# Mutations in a minibinder against 5-formyltetrahydrofolate cyclo-ligase

The target was 5-formyltetrahydrofolate cyclo-ligase from Desulfovibrionaceae.

Target sequence: MDKEVIRQRLLKKRSEMPGPDVDFMSRKIVNALKELKQWEQADEVLLYWPIRNEVDVRPLLQSAWDSGKKLFMPCCRRNEPGVMDFGVVRAEKELLSGSFGIKEPCRIQCEFPDAVLPDIIVVPGVGFDRRGYRIGFGGGYYDRFLARPQKEGFLSVGVCYSFQLVEGFPVEPWDKAVQVVCTDKDMIWKS

Starting binder sequence: EPEFKNLKEAEKEYKKTQKKFKKLYKKYKNGELKTEKERAEFFHFRFLYYMIIVEYYQRKVKAQ

Computed backbone of the complex, before any changes:
Amino acid sequence: MDKEVIRQRLLKKRSEMPGPDVDFMSRKIVNALKELKQWEQADEVLLYWPIRNEVDVRPLLQSAWDSGKKLFMPCCRRNEPGVMDFGVVRAEKELLSGSFGIKEPCRIQCEFPDAVLPDIIVVPGVGFDRRGYRIGFGGGYYDRFLARPQKEGFLSVGVCYSFQLVEGFPVEPWDKAVQVVCTDKDMIWKS
Amino acid sequence: EPEFKNLKEAEKEYKKTQKKFKKLYKKYKNGELKTEKERAEFFHFRFLYYMIIVEYYQRKVKAQ
């Protein structure tokens, strides 16, 4: 099946989810992530702010702040498509609402370090397969980050609802698999 | 950011953008976007198109 057809089908299905279903399934995913040894031991984490029925990982943001973890969050460059910076965010108030209601780190208030080497990254997607490859919005932002050298013990986690887990799709040379896919039903480790 | 006042406006913008996307996507698949700039601009447009898709479907669900 064409990757574009899969993407549009899954976006429609996600967009149609009732709020209570988003809340319920996201809570299952967040609870599974909080139980990971790698999460408990992580000092530096990279998380996203959910939009448009993405898995609601906001409780992980709060957990990271409450436990004193350093939280990095993405910030896309307006004039450089495909480039993503990362800001250090200490509280929700340091996020600004940008286009489409996307919250991103305030470039005035937040530090944007040159070296971003988290212990764990949580990556959203429109879909994932069991190999850990992601169907995103097509900009390649997370793939570019995942291609960078990472510190020892780094864990990449893709999160999606179980209906977003697909059999497979064609991958490009620049696509990077995550090491584990966490859904509301399963945690699938790449061997 | 697309801002739609009602479902009918959202549907009009969705259909308009869908037609443009199908045309550009065919060019992309056929290798007709030759430069990194052209491909980056297509990927940016695809991101915007998907945000419009999501906005339209969310409004459609709320209208039911």

All structures and binding outcomes were computed predictions, not measurements.

## E55D

Predicted binding was unchanged by E55D, in the binder's second helix. Glu55 had only grazed target Arg52, and the shorter aspartate made no stable contact, so there was probably little to lose. The starting design remained the current lead.

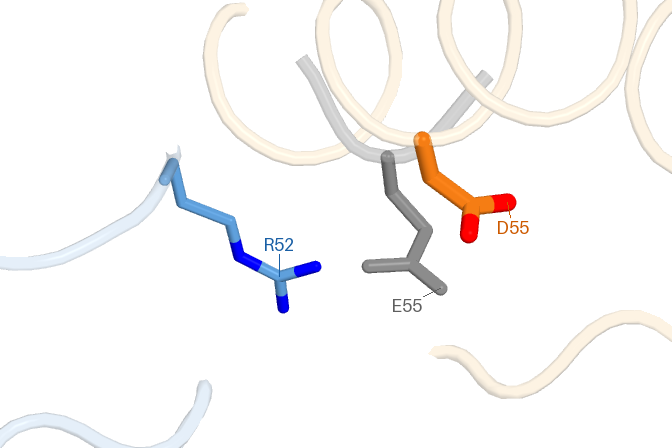
E55D near target Arg52, with the old side chain in gray, the new one in orange and target residues in blue. Only one of the repeated predictions is pictured each time, with dashes for its possible hydrogen bonds; the text counts only contacts that most of the models share.

## F21D

The first-helix mutant F21D ranked about level with the current lead. Phe21 had rested against target Glu4, whereas aspartate put a like charge beside it, and binder Tyr25 and Lys29 lost their bonds to target Asp2. These seemingly unfavorable changes did not explain the neutral outcome.

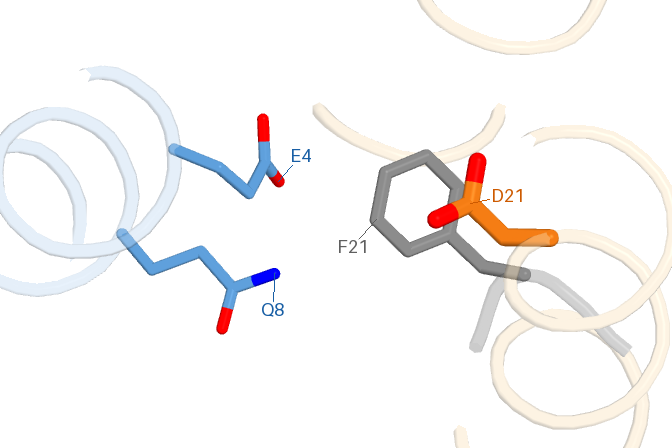
F21D with target Glu4 and Gln8.

## Y28F

Removing a hydroxyl from the first helix with Y28F made no appreciable difference to predicted binding. Neither ring touched the target consistently, so the hydroxyl apparently had no role at this interface.

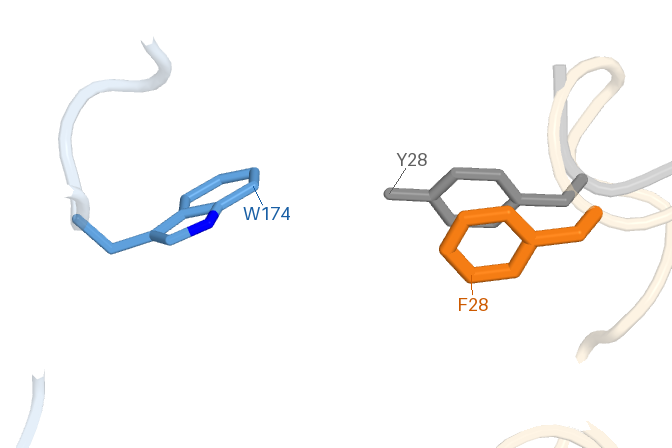
Y28F with target Trp174.

## P2E

P2E, in the binder's N-terminal loop, left predicted binding unchanged. Pro2 had lain against target Phe100, while glutamate found no lasting partner, suggesting that the proline contact was dispensable.

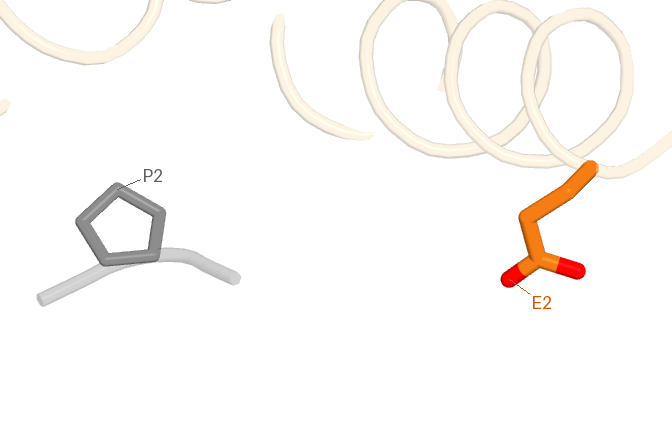
P2E, with the old binder overlaid on the new pose and no target residue near enough to draw.

## E1D

The loop mutant E1D was predicted to bind about as well as the current lead. Glu1 had contacted target Ser99 and Phe100; aspartate instead hydrogen-bonded to the Phe100 backbone. One modest interaction may have replaced another.

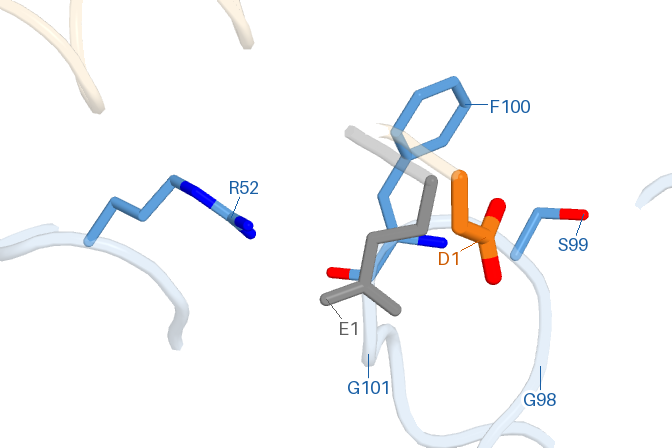
E1D with target Arg52, Ser99, Phe100 and Gly101.

## Y57D

With Y57D in the second helix, the ranking stayed about the same. The tyrosine had leaned on target Lys12, which aspartate scarcely reached despite its complementary charge. New contacts elsewhere, including binder Val54 with target Leu11, may have offset the loss.

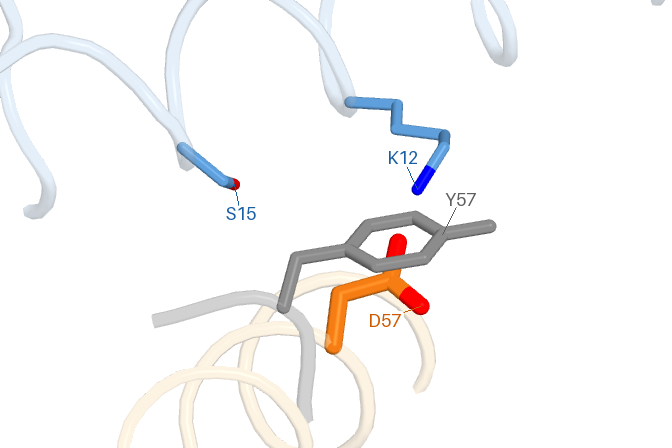
Y57D with target Lys12 and Ser15.

## Y25K

Y25K, in the first helix, was predicted neither to improve nor to impair binding. Lysine replaced the tyrosine's hydrogen bond to target Asp2 with a salt bridge and kept its contact with target Glu4. Binder Lys29 lost its own bridge to Asp2, so the ion pair had in effect only moved.

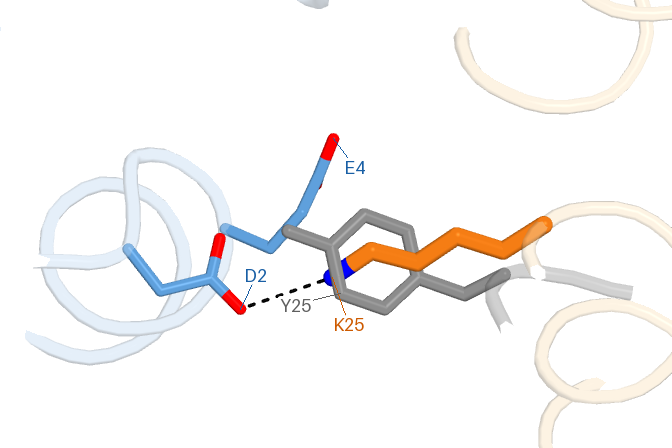
Y25K with target Asp2 and Glu4.

## M51W

The second-helix mutant M51W ranked alongside the current lead, which was still the starting design. Met51 had nestled among target Ile51, Arg52, Phe100 and Phe137. Tryptophan kept all but Phe137, so this largely hydrophobic patch seemed to accept extra bulk without rewarding it.

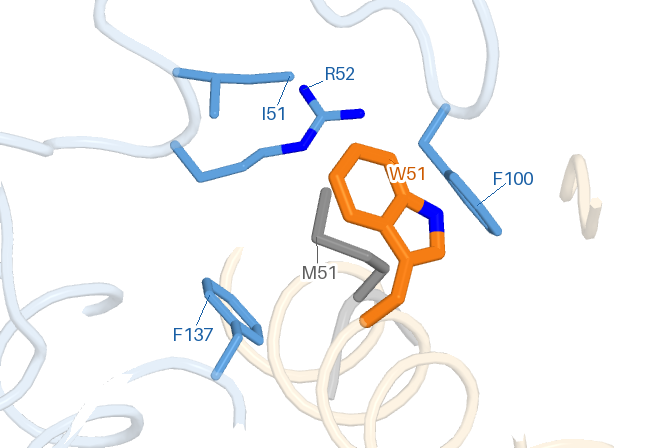
M51W with target Ile51, Arg52, Phe100 and Phe137.

## A40S

A40S, in the second helix, improved predicted binding, and the mutant became the current lead. Serine added a hydroxyl but, like alanine, only brushed target Pro81. The contacts did not account for the gain.

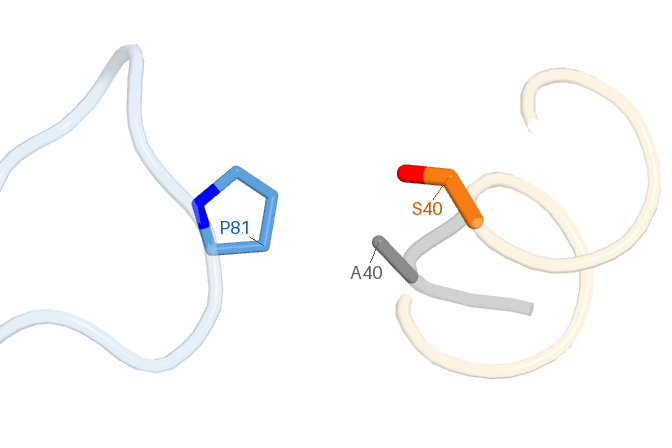
A40S with target Pro81.

## F21H

The first-helix mutant F21H ranked lower than the current lead and was set aside. Histidine kept the contact with target Glu4 and added a hydrogen bond to it, but binder Arg46 lost its hydrogen bond to the backbone of target Gly138. Since aspartate had been tolerated at position 21, this indirect change was a likelier cause than removal of the phenyl ring.

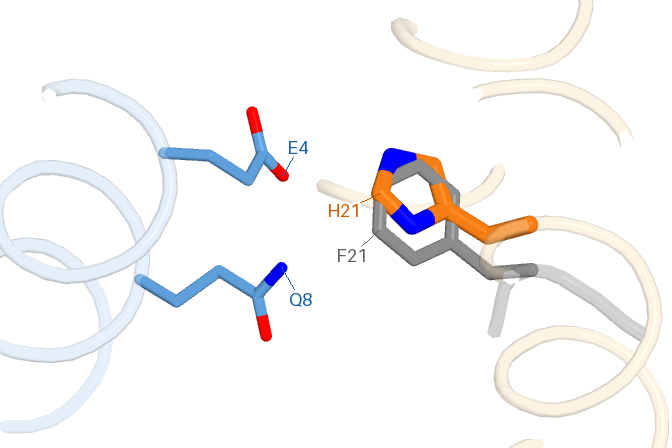
F21H with target Glu4 and Gln8.

## I53F

The I53F mutant, altered in the second helix, was predicted to bind better, making A40S+I53F the current lead. Ile53 had touched only target Gln8, whereas phenylalanine spanned Gln8, Leu11 and Lys12. Its broad ring probably covered more of this target helix, where leucine and the hydrocarbon stems of polar side chains offered a nonpolar surface.

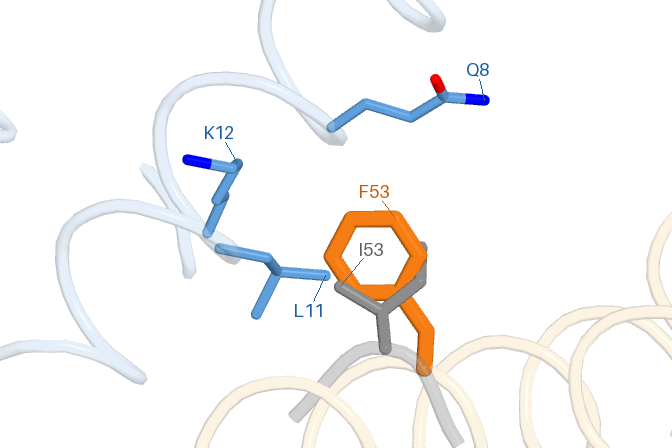
I53F with target Gln8, Leu11 and Lys12.

## V54M

Predicted binding was improved by V54M at the adjacent position, and the mutation joined the current lead. Valine had contacted target Arg52 alone, while the longer, flexible methionine also reached Leu11 and Phe137, plausibly filling space between the target's helix and loops. Binder Arg46 also gained a hydrogen bond to the backbone of target Phe137.

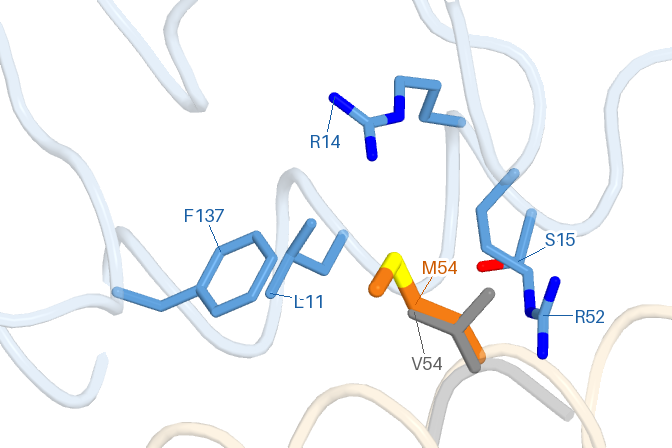
V54M with target Leu11, Arg14, Ser15, Arg52 and Phe137.

## M54E

M54E left predicted binding essentially unchanged, so the current lead kept methionine. Glutamate still lay against target Leu11 and Arg52, and although it lost Phe137, it formed salt bridges with target Arg14 and Arg52. This site apparently suited a long side chain, with charge pairing able to stand in for some hydrophobic contact.

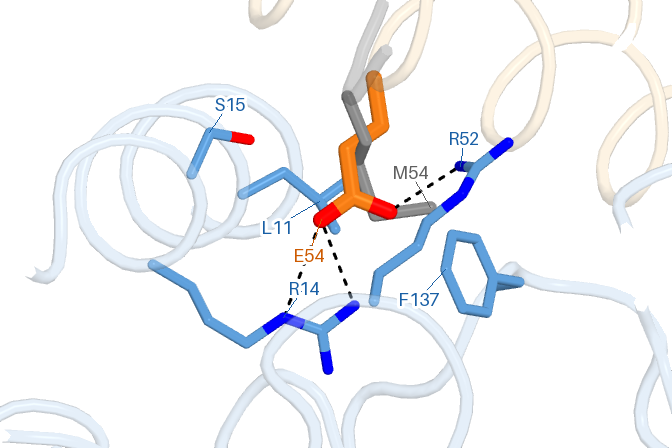
M54E with target Leu11, Arg14, Arg52 and Phe137.

## F53L

F53L sharply reduced predicted binding and was not retained. Of the ring's target partners, Gln8, Leu11 and Lys12, leucine kept only Leu11, and binder Met51 also lost touch with target Ile51. As isoleucine too had ranked below phenylalanine, hydrophobicity alone seemed insufficient here without the breadth of a ring.

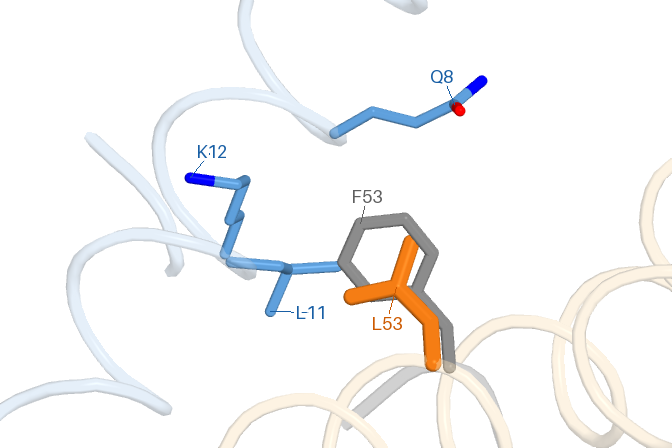
F53L with target Gln8, Leu11 and Lys12.

## R46L

The second-helix mutant R46L ranked far lower, and the current lead stood. Although Arg46 sat near the like charge of target Arg7, it had hydrogen-bonded to the backbone of target Phe137 and Gly138. Leucine, whose side chain cannot donate hydrogen bonds, made only glancing contact with Phe137. Anchoring this target loop probably outweighed any repulsion.

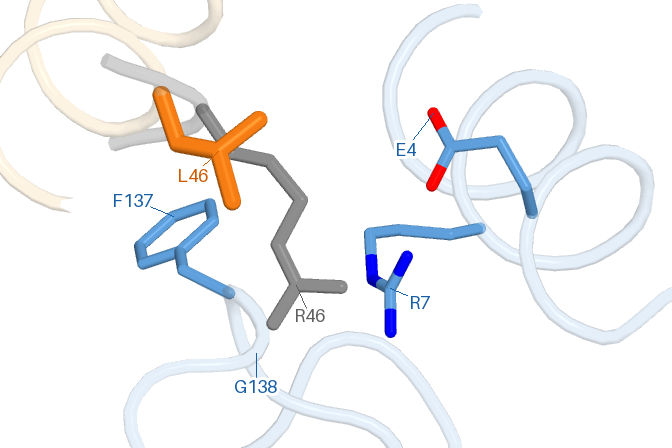
R46L with target Glu4, Arg7, Phe137 and Gly138.

## E3L

E3L, in the N-terminal loop, was predicted to improve binding and was carried into the current lead. Glu3 had made no persistent contact, whereas leucine settled against target Phe100. Covering more of that aromatic ring likely mattered more than the contact lost between binder Glu1 and target Ser99.

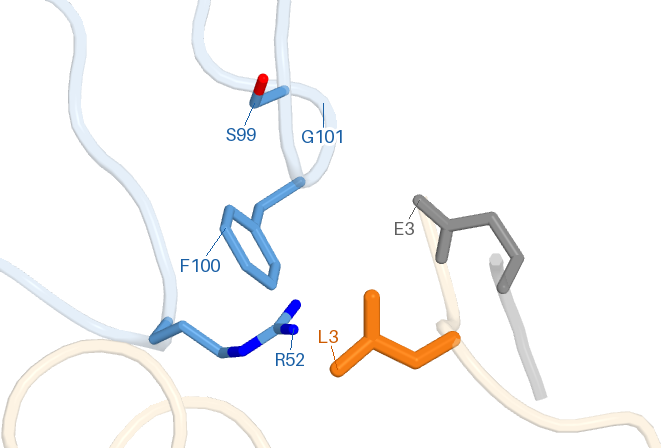
E3L with target Arg52, Ser99, Phe100 and Gly101.

## Y50N

The second-helix mutant Y50N was predicted to bind much worse and was dropped. Tyr50 had hydrogen-bonded to target Glu4 and Gln8 while fitting against both of them and Arg7, Leu11 and Phe137. Asparagine retained only Arg7 and Phe137. Its new hydrogen bond to the Phe137 backbone apparently could not replace the ring's extensive contact with the target helix.

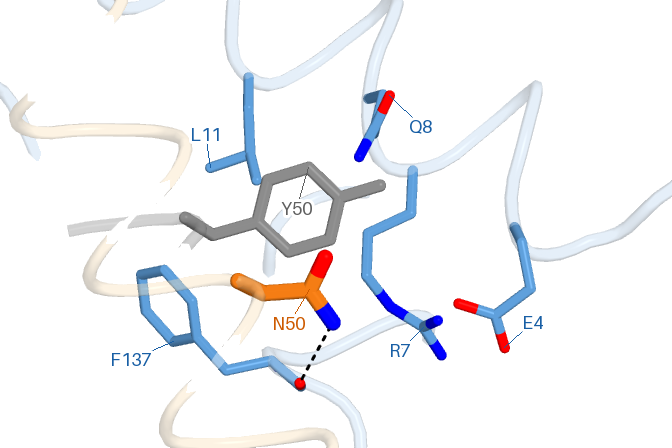
Y50N with target Glu4, Arg7, Gln8, Leu11 and Phe137.

## E3L+A40S+I53F+V54M

The best design overall carried E3L+A40S+I53F+V54M. It ranked far higher than the starting binder, and its interface was predicted with confidence.

Final binder sequence: EPLFKNLKEAEKEYKKTQKKFKKLYKKYKNGELKTEKERSEFFHFRFLYYMIFMEYYQRKVKAQ

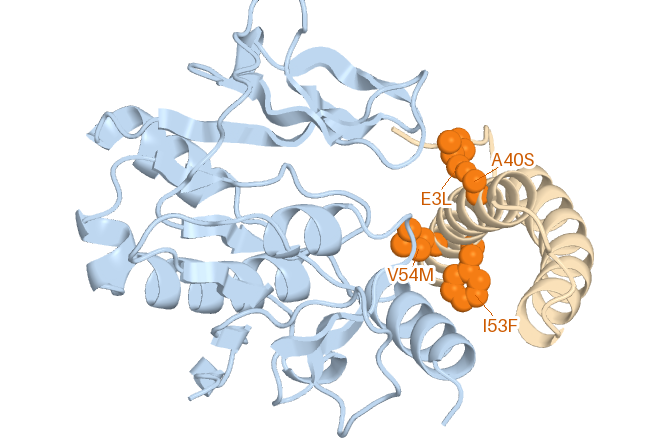
The final complex, with the target in pale blue, the binder in pale orange and side chains that differ from the start as orange spheres.

The predictions favored a binder whose second helix linked the target's helix around Gln8 and Leu11 to its loops around Arg52, Phe100 and Phe137. On the binder, that meant a long hydrogen-bond donor at position 46 (arginine), a hydroxyl-bearing ring at 50 (tyrosine) and a broad aromatic face at 53 (phenylalanine). Position 54 suited a long side chain, either methionine or glutamate, and position 51 accepted either of the large hydrophobic residues tried. Binder Leu3 joined Phe47, Leu48 and Met51 around target Phe100, while serine was preferred at binder position 40 for no evident reason.

The predictions argued most strongly against smaller replacements at binder positions 46, 50 and 53, and also against histidine at 21. Mutations tried at positions 1, 2, 25, 28, 55 and 57 made little difference, and a new hydrogen bond or salt bridge did not by itself ensure better predicted binding.